# Editing a nanobody against an anti-sigma factor antagonist

The target is an anti-sigma factor antagonist from Streptosporangiaceae.

Target sequence: MTTRLGVTVSHEATHTLVTLTGELDVISGERLSTVFGKLSEEGGTRLVVDASELTFCDSMGLRLLLEAHDRAVEAGGFMKLAGVRGVFRRILTVTGLHAAFPIYETLADALETLDD

Starting nanobody, numbered sequentially along the chain: QWQLVESGGGLVQAGGSLRLSCTASGFLSGVDILGWYRQTAGNEREWVAFIFGEGFRIYADSVKGRFTISRDNAKNTVYLQMNSLKPEDTAVYYCAAITLSGGEVSWGQGTPVTVSS

Predicted complex (target, then binder):
């Protein structure tokens, strides 16, 4: 129906969890860009992105994630990706950019890398 | 099908600079990312710098602040300006064109760069 991308934000004790569902492209990416902008304004620099239900990601989507990663790292934080699969996994593998993100097979694995 | 031709490699003293060029001929339609990889003997190719469309650029941590990627669309050319070169920058540098919809990377022939101490 109307929205191709679900974005939820959960503020946890040691990190901010951003959960992505559906398709991330040029149209739906405006919503994600707005979310990341708000997180940046709030000083949210410790991000965990759960991409396990992300079914599509194009070059605009990849750019948005890389920009958010760069902002978080420049501010002394991080952005970790979890559950990357399907088309998105192939994009990261083809580009070699899987080495530019802390990427984990599951959300649980990503959370294990945080301080307790 | 496009062809990628690198140039500008060579021998340079540590602290020096080189400018690599990569000219694409043929079909650039559908290319999402242009960029540079490098490879040392016995290792996998690693990404160095990418440019998305005309604006967004990313760099590997090992080269940030020293390397600059740029693009001249009129000449179908992408450049890598390498400053403050270090011996660990010694590698064969490959130009690449990446089509995300097909999951394909096209490579040039490579241009060797040697940085001596």
């Amino acid at each position: 129906m109307t929205t191709r991308l679900g974005v939820t934000v959960s503020h946890e004790a040691t990190h901010t969890l951003v959960t992505l569902t559906g398709e991330l492209d040029v149209i739906s990416g405006e919503r994600l860009s707005t979310v990341f902008g708000k997180l940046s304004e709030e000083g949210g620099t410790r991000l965990v992105v759960d991409a396990s239900e992300l079914t599509f990601c194009d070059s605009m989507g990849l750019r948005l994630l890389l920009e958010a990663h760069d902002r978080a790292v420049e501010a002394g934080g991080f952005m970790k990706l979890a559950g990357v699969r399907g088309v998105f996994r192939r994009i990261l593998t083809v580009t070699g950019l899987h080495a530019a993100f802390p990427i984990y097979e599951t959300l649980a694995d990503a959370l294990e890398t945080l301080d307790d | 099908q496009w062809q990628l031709v690198e140039s500008g490699g060579g021998l340079v003293q540590a602290g020096g600079s080189l400018r690599l060029s990569c000219t694409a001929s043929g079909f650039l339609s559908g290319v999402d990312i242009l960029g540079w990889y490098r490879q040392t003997a016995g290792n996998e190719r690693e990404w160095v710098a990418f440019i998305f469309g005309e604006g967004f650029r990313i760099y590997a941590d090992s080269v940030k602040g020293r390397f600059t990627i740029s693009r001249d669309n009129a000449k179908n050319t992408v450049y890598l300006q390498m400053n403050s070169l270090k011996p660990e920058d010694t590698a064969v540098y490959y130009c690449a064109a990446i089509t995300l919809s097909g999951g394909e990377v096209s490579w040039g022939q490579g241009t060797p760069v040697t940085v001596s101490s």

Every structure and every effect on binding described here comes from computation, not experiment.

## CDR3, CDR2 and CDR1

The first step is V105L in the binder's CDR3, where valine rests against target V94. The variant shows no predicted gain or loss in binding, so the starting design remains the current lead. Leucine meets the same V94, and its extra carbon appears to add nothing.

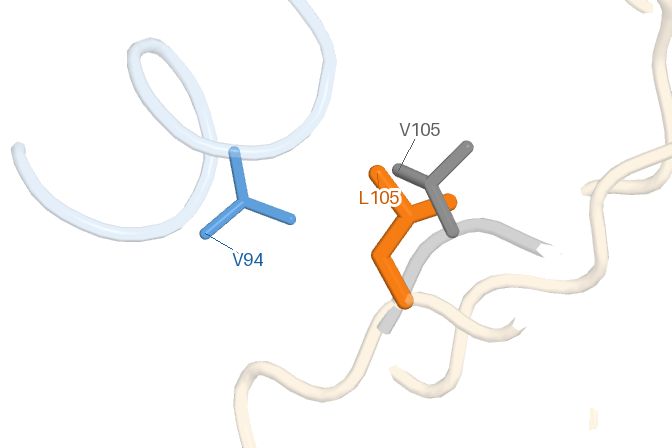
V105L beside target V94, with the old side chain in gray, the new one in orange and the target in blue. The close-ups each come from a single predicted structure, whose polar contacts are dashed; the text goes by what most predictions agree on, which may be fewer bonds.

E54D shortens a CDR2 glutamate that has no stable contact with the target. Incorporating it is predicted to boost affinity, and it joins the current lead. D54 forms a salt bridge with target R63, binder F52 also meets R63, and framework K64 pairs with target D70. Since the charge is unchanged, the shorter side chain probably positions the carboxylate better.

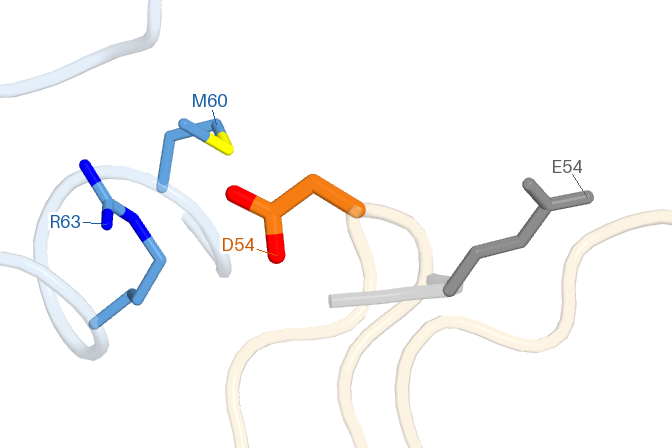
E54D near target M60 and R63, with the old binder laid onto the new pose.

D32N removes the charge from a CDR1 residue lying against target S59. Predicted binding is diminished, and D32 stays. Asparagine still touches S59, and binder D54 settles against target R63, but the bridge from binder K64 to target D70 is lost. That distant change may matter, as the local contacts do not explain the result.

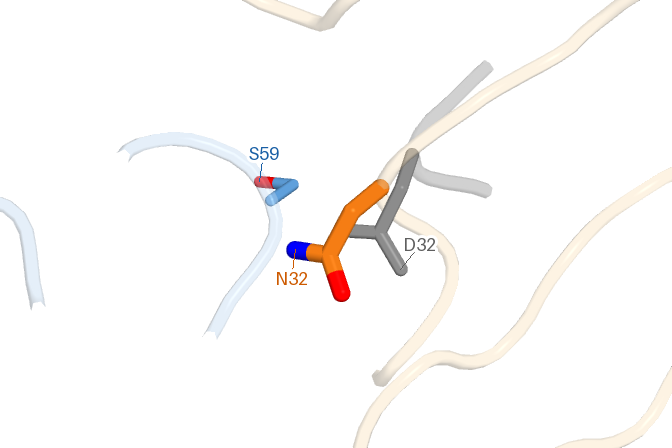
D32N beside target S59.

T99V swaps a hydroxyl for a methyl at a CDR3 position with no lasting target contact. Following the edit, the modelled complex shows essentially unchanged binding, and T99 is retained. Valine finds no partner either, which likely explains the indifference.

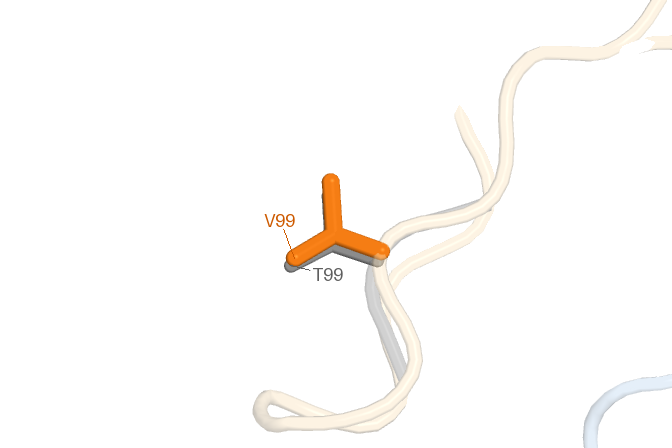
T99V, with no target residue close enough to be drawn.

G103L adds a side chain to a CDR3 glycine that only grazes target V94. This variant is a stronger predicted binder than the current lead and replaces it. Leucine reaches R90 and I91 on a target helix, probably burying nonpolar surface that glycine leaves open. Even a charged residue such as arginine offers a hydrocarbon stem to lean on.

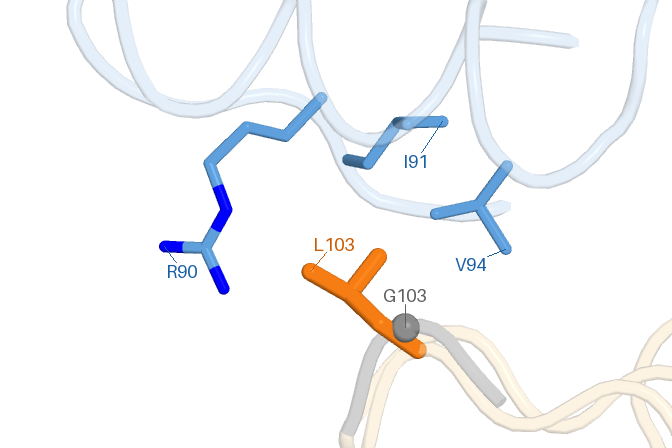
G103L with target R90, I91 and V94.

## CDR2 and the surface around target R63, L66 and L97

The current lead now carries E54D/G103L. F56N puts a small amide in place of a CDR2 ring that lies across target R63, L66 and E67. The change is predicted to hurt binding badly and is discarded. Of those partners, asparagine keeps only R63, and binder F52 also loses L66. New contacts from binder F50 and L100 apparently cannot make up for uncovering this helix face.

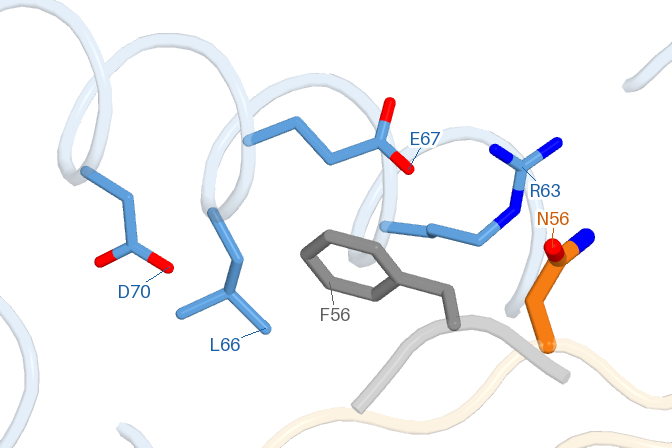
F56N with target R63, L66, E67 and D70.

F52T replaces a nearby CDR2 ring, which sits against target R63 and L66. This variant is dropped, as it is computed to bind far worse. Threonine touches target S59 instead, binder D54 loses its salt bridge, and binder D61 comes near the like charge of target D70. The ring may therefore support the arrangement of its neighbours as well as making its own contacts.

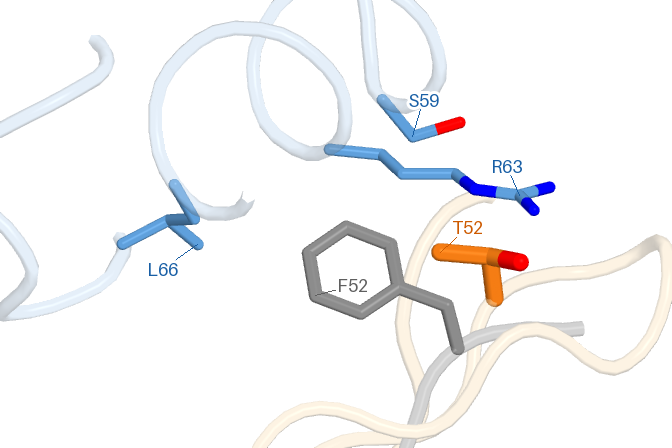
F52T with target S59, R63 and L66.

F50P exchanges the CDR2 phenylalanine that contacts target L97 for proline. Incorporating it is expected to reduce affinity sharply, so F50 stays. Proline scarcely reaches L97, while binder F52 and K64 lose target R63 and D70, respectively. Lost hydrophobic contact is a likely cause, and proline, which lacks a backbone NH, may also disturb the strand.

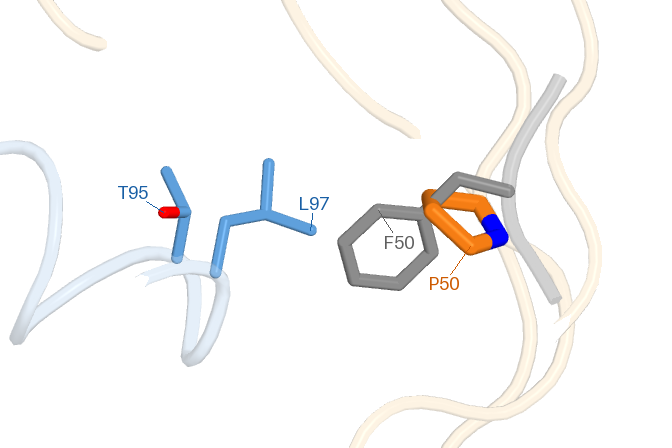
F50P with target T95 and L97.

F56Y adds a hydroxyl to the binder ring that spans target R63, L66 and E67. Predicted binding is preserved, and the current lead keeps F56. Tyrosine holds R63 and E67 but not L66, while binder I58 gains contact with target L97. Retaining an aromatic ring seems to be enough here.

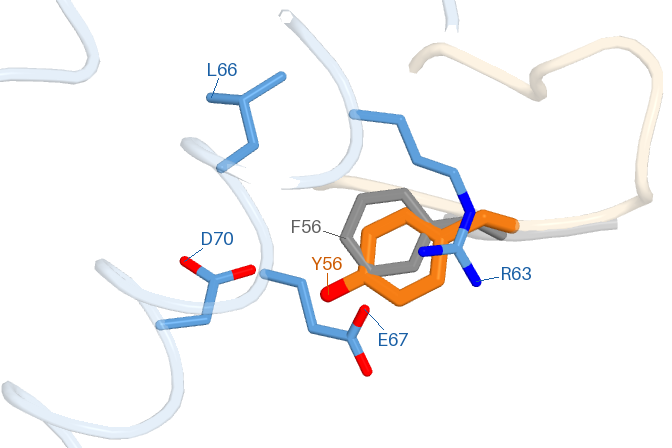
F56Y with target R63, L66, E67 and D70.

D54Y trades the binder aspartate paired with target R63 for a large neutral ring. Following this edit, the complex shows impaired binding in the model, and D54 stays. Tyrosine lies against target M60, and binder V105 loses target V94. The new nonpolar contact appears to be worth less than the salt bridge it replaces.

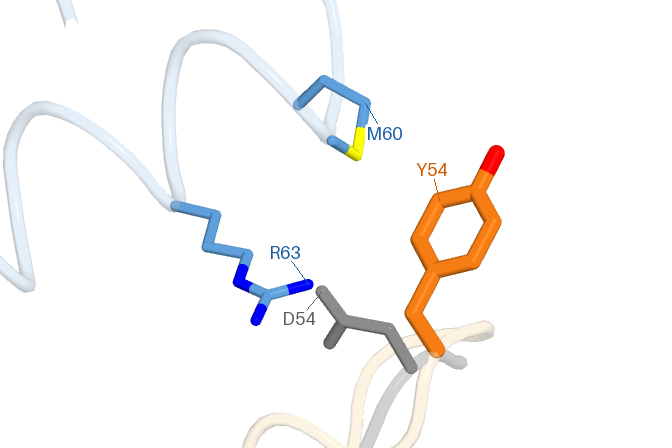
D54Y with target M60 and R63.

R57K exchanges one positive residue for another in CDR2, where arginine has no consistent target partner. The variant is about equal to the current lead in predicted binding and is not carried forward. Lysine also stays clear of the target, suggesting that position 57 contributes little directly despite adjoining F56.

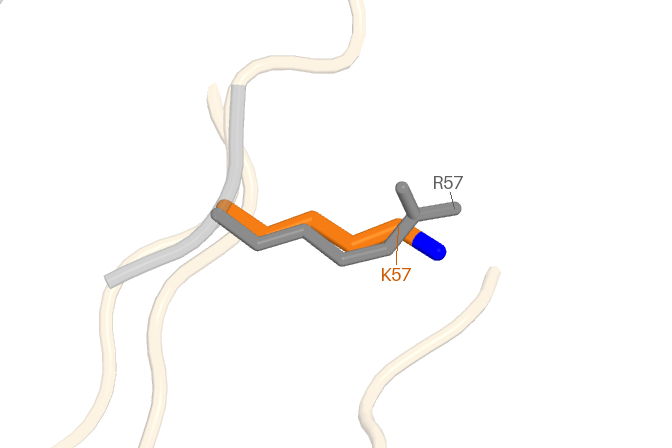
R57K, with no target residue near enough to be shown.

F56M substitutes a flexible hydrophobic chain for the binder ring over target R63, L66 and E67. The change severely hurts predicted binding and is set aside. Methionine touches R63 and E67, just as the tolerated tyrosine does, so those contacts alone do not explain the gap. Taken with F56N, the result suggests that a broad, flat ring matters more than hydrophobicity alone.

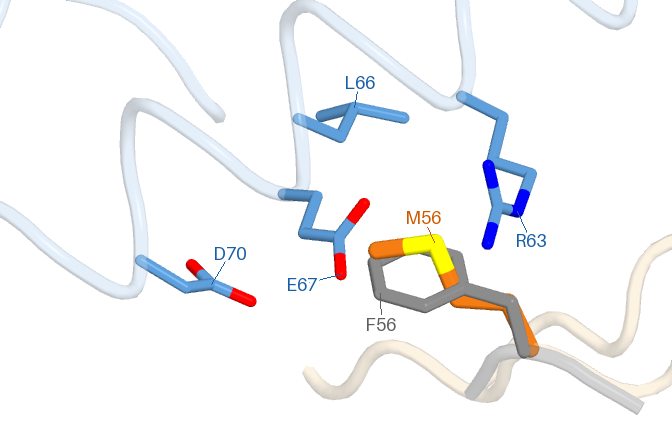
F56M with target R63, L66, E67 and D70.

F52D places a short acid where the binder's phenylalanine meets target R63 and L66. The variant is predicted to bind much worse and is dropped. Aspartate hydrogen-bonds to target S59 rather than pairing with R63. Binder D54 also loses its salt bridge, as it does with F52T, which supports the idea that a ring at 52 helps hold that pair together.

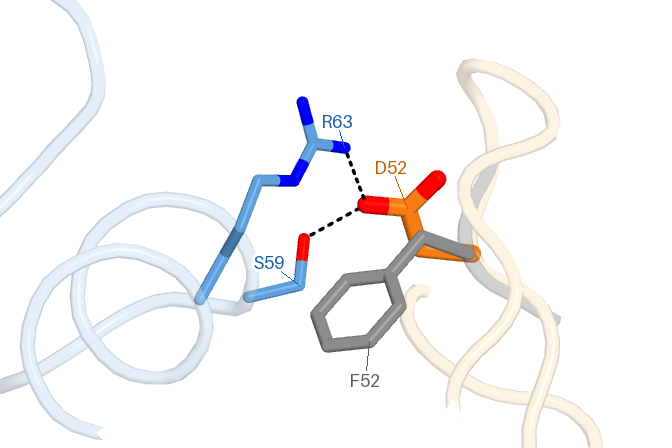
F52D near target S59 and R63, with the old binder laid onto the new pose.

F52Y keeps that ring against target R63 and L66 as its starting point and adds a hydroxyl. Incorporating it is predicted to reduce affinity, though less than threonine or aspartate does, and F52 stays. Tyrosine retains R63 and hydrogen-bonds to the backbone of target S59, but gives up L66. Every replacement tried here loses L66, and a polar contact seems a poor exchange for it.

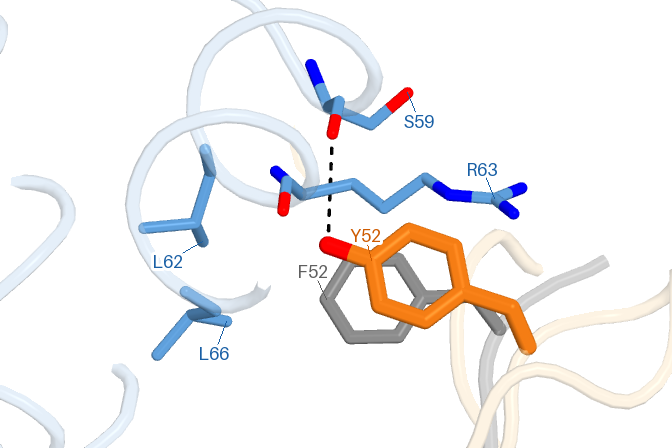
F52Y with target S59, L62, R63 and L66.

## CDR3 and the helix around target I91

L103F enlarges the CDR3 leucine that rests on target R90 and I91. Predicted binding is enhanced, and the current lead becomes E54D/G103F relative to the start. Phenylalanine keeps those partners and extends to target V87. The progression from glycine through leucine to phenylalanine suggests a benefit from covering more of this largely nonpolar helix face.

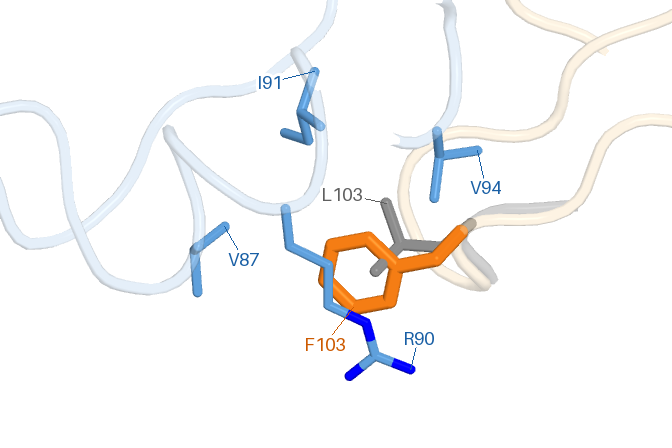
L103F with target V87, R90, I91 and V94.

## CDR2 beside target L97 and R63

F50H puts a smaller, polar ring where the binder's phenylalanine touches target L97. Following the edit, the complex shows greatly impaired predicted binding, so F50 remains. Histidine keeps L97 and hydrogen-bonds to the backbone of target T95. However, framework Y37 no longer nestles against T95, and binder K64 loses target D70. The new bond may come at the expense of the surrounding fit.

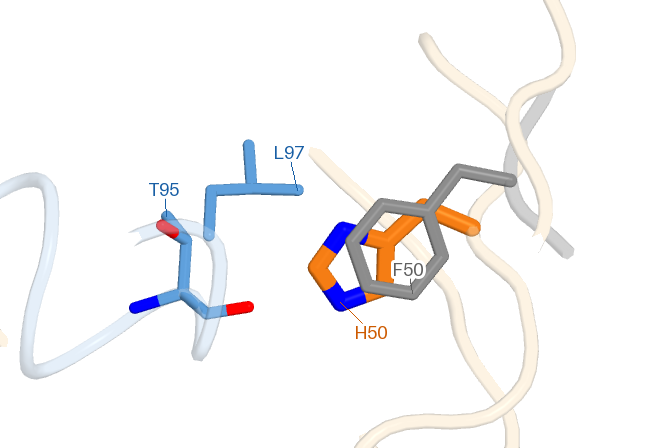
F50H with target T95 and L97.

D54R reverses the charge of the binder residue that pairs with target R63. The variant is a weaker predicted binder than the current lead and is not kept. Arginine only brushes R63, and the salt bridge is gone. Like charges may repel, but the missing bridge is the simplest explanation that also covers glutamate and tyrosine.

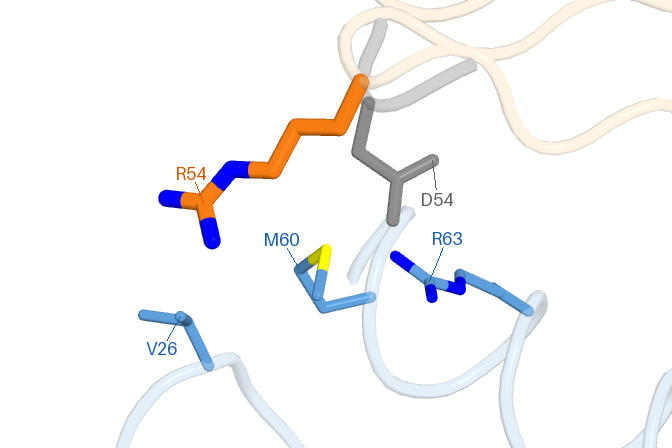
D54R with target V26, M60 and R63.

F50Y adds a hydroxyl to the binder ring beside target L97. The change is computed to hurt binding greatly, and the current lead stands. Like histidine, tyrosine keeps L97 and bonds to the target T95 backbone, while binder Y37 loses its close fit against T95 and binder K64 loses its bridge. Framework W47 also parts from target A100. This site seems unable to take a polar group without unsettling its neighbours.

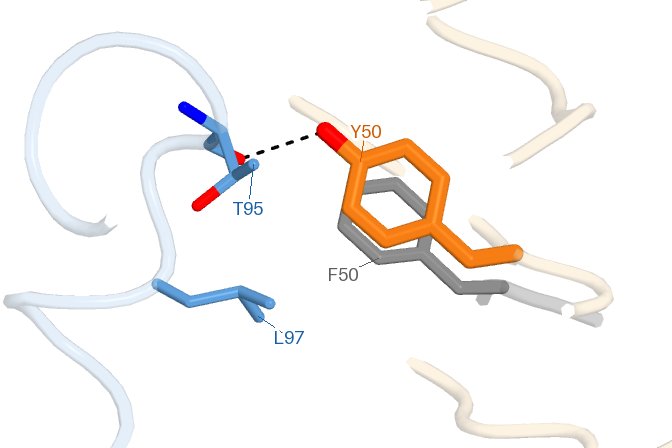
F50Y with target T95 and L97.

## The whole interface

The best design in the series carries E54D/G103F and is predicted to bind far better than the start, with a confidently modelled interface.

Final sequence: QWQLVESGGGLVQAGGSLRLSCTASGFLSGVDILGWYRQTAGNEREWVAFIFGDGFRIYADSVKGRFTISRDNAKNTVYLQMNSLKPEDTAVYYCAAITLSGFEVSWGQGTPVTVSS

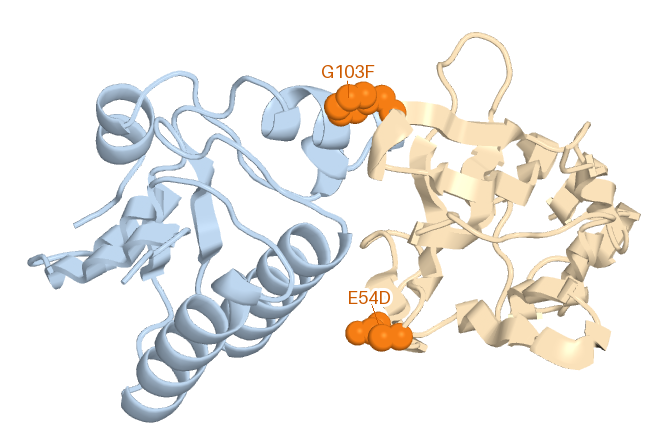
The final complex, with the target in pale blue, the binder in pale orange and the changed side chains D54 and F103 as orange spheres.

The predictions favor a binder that covers the target's helices with aromatic rings and adds a well-placed negative charge. In CDR2, that means phenylalanine at 50 against target L97, phenylalanine at 52 against target R63 and L66, and phenylalanine or tyrosine at 56 over target R63 and E67. Position 54 does best with aspartate, which pairs with R63 where the longer glutamate does not. In CDR3, position 103 favors a large hydrophobic side chain, with phenylalanine against target V87, R90 and I91 the best of those tried.

Around these positions, binder D32 is preferred to asparagine and hydrogen-bonds to target S59 in the final model. Framework Y37, W47 and K64 engage target T95, L97 and D70, respectively, although no step edits them directly. Conservative edits at binder positions 57, 99 and 105 make little predicted difference.

The predictions argue against removing the rings at 50, 52 or 56, giving up the aspartate at 54, or adding polar groups at 50 or 52. At those last positions, each edit that gains a hydrogen bond loses nonpolar contact, and predicted binding falls.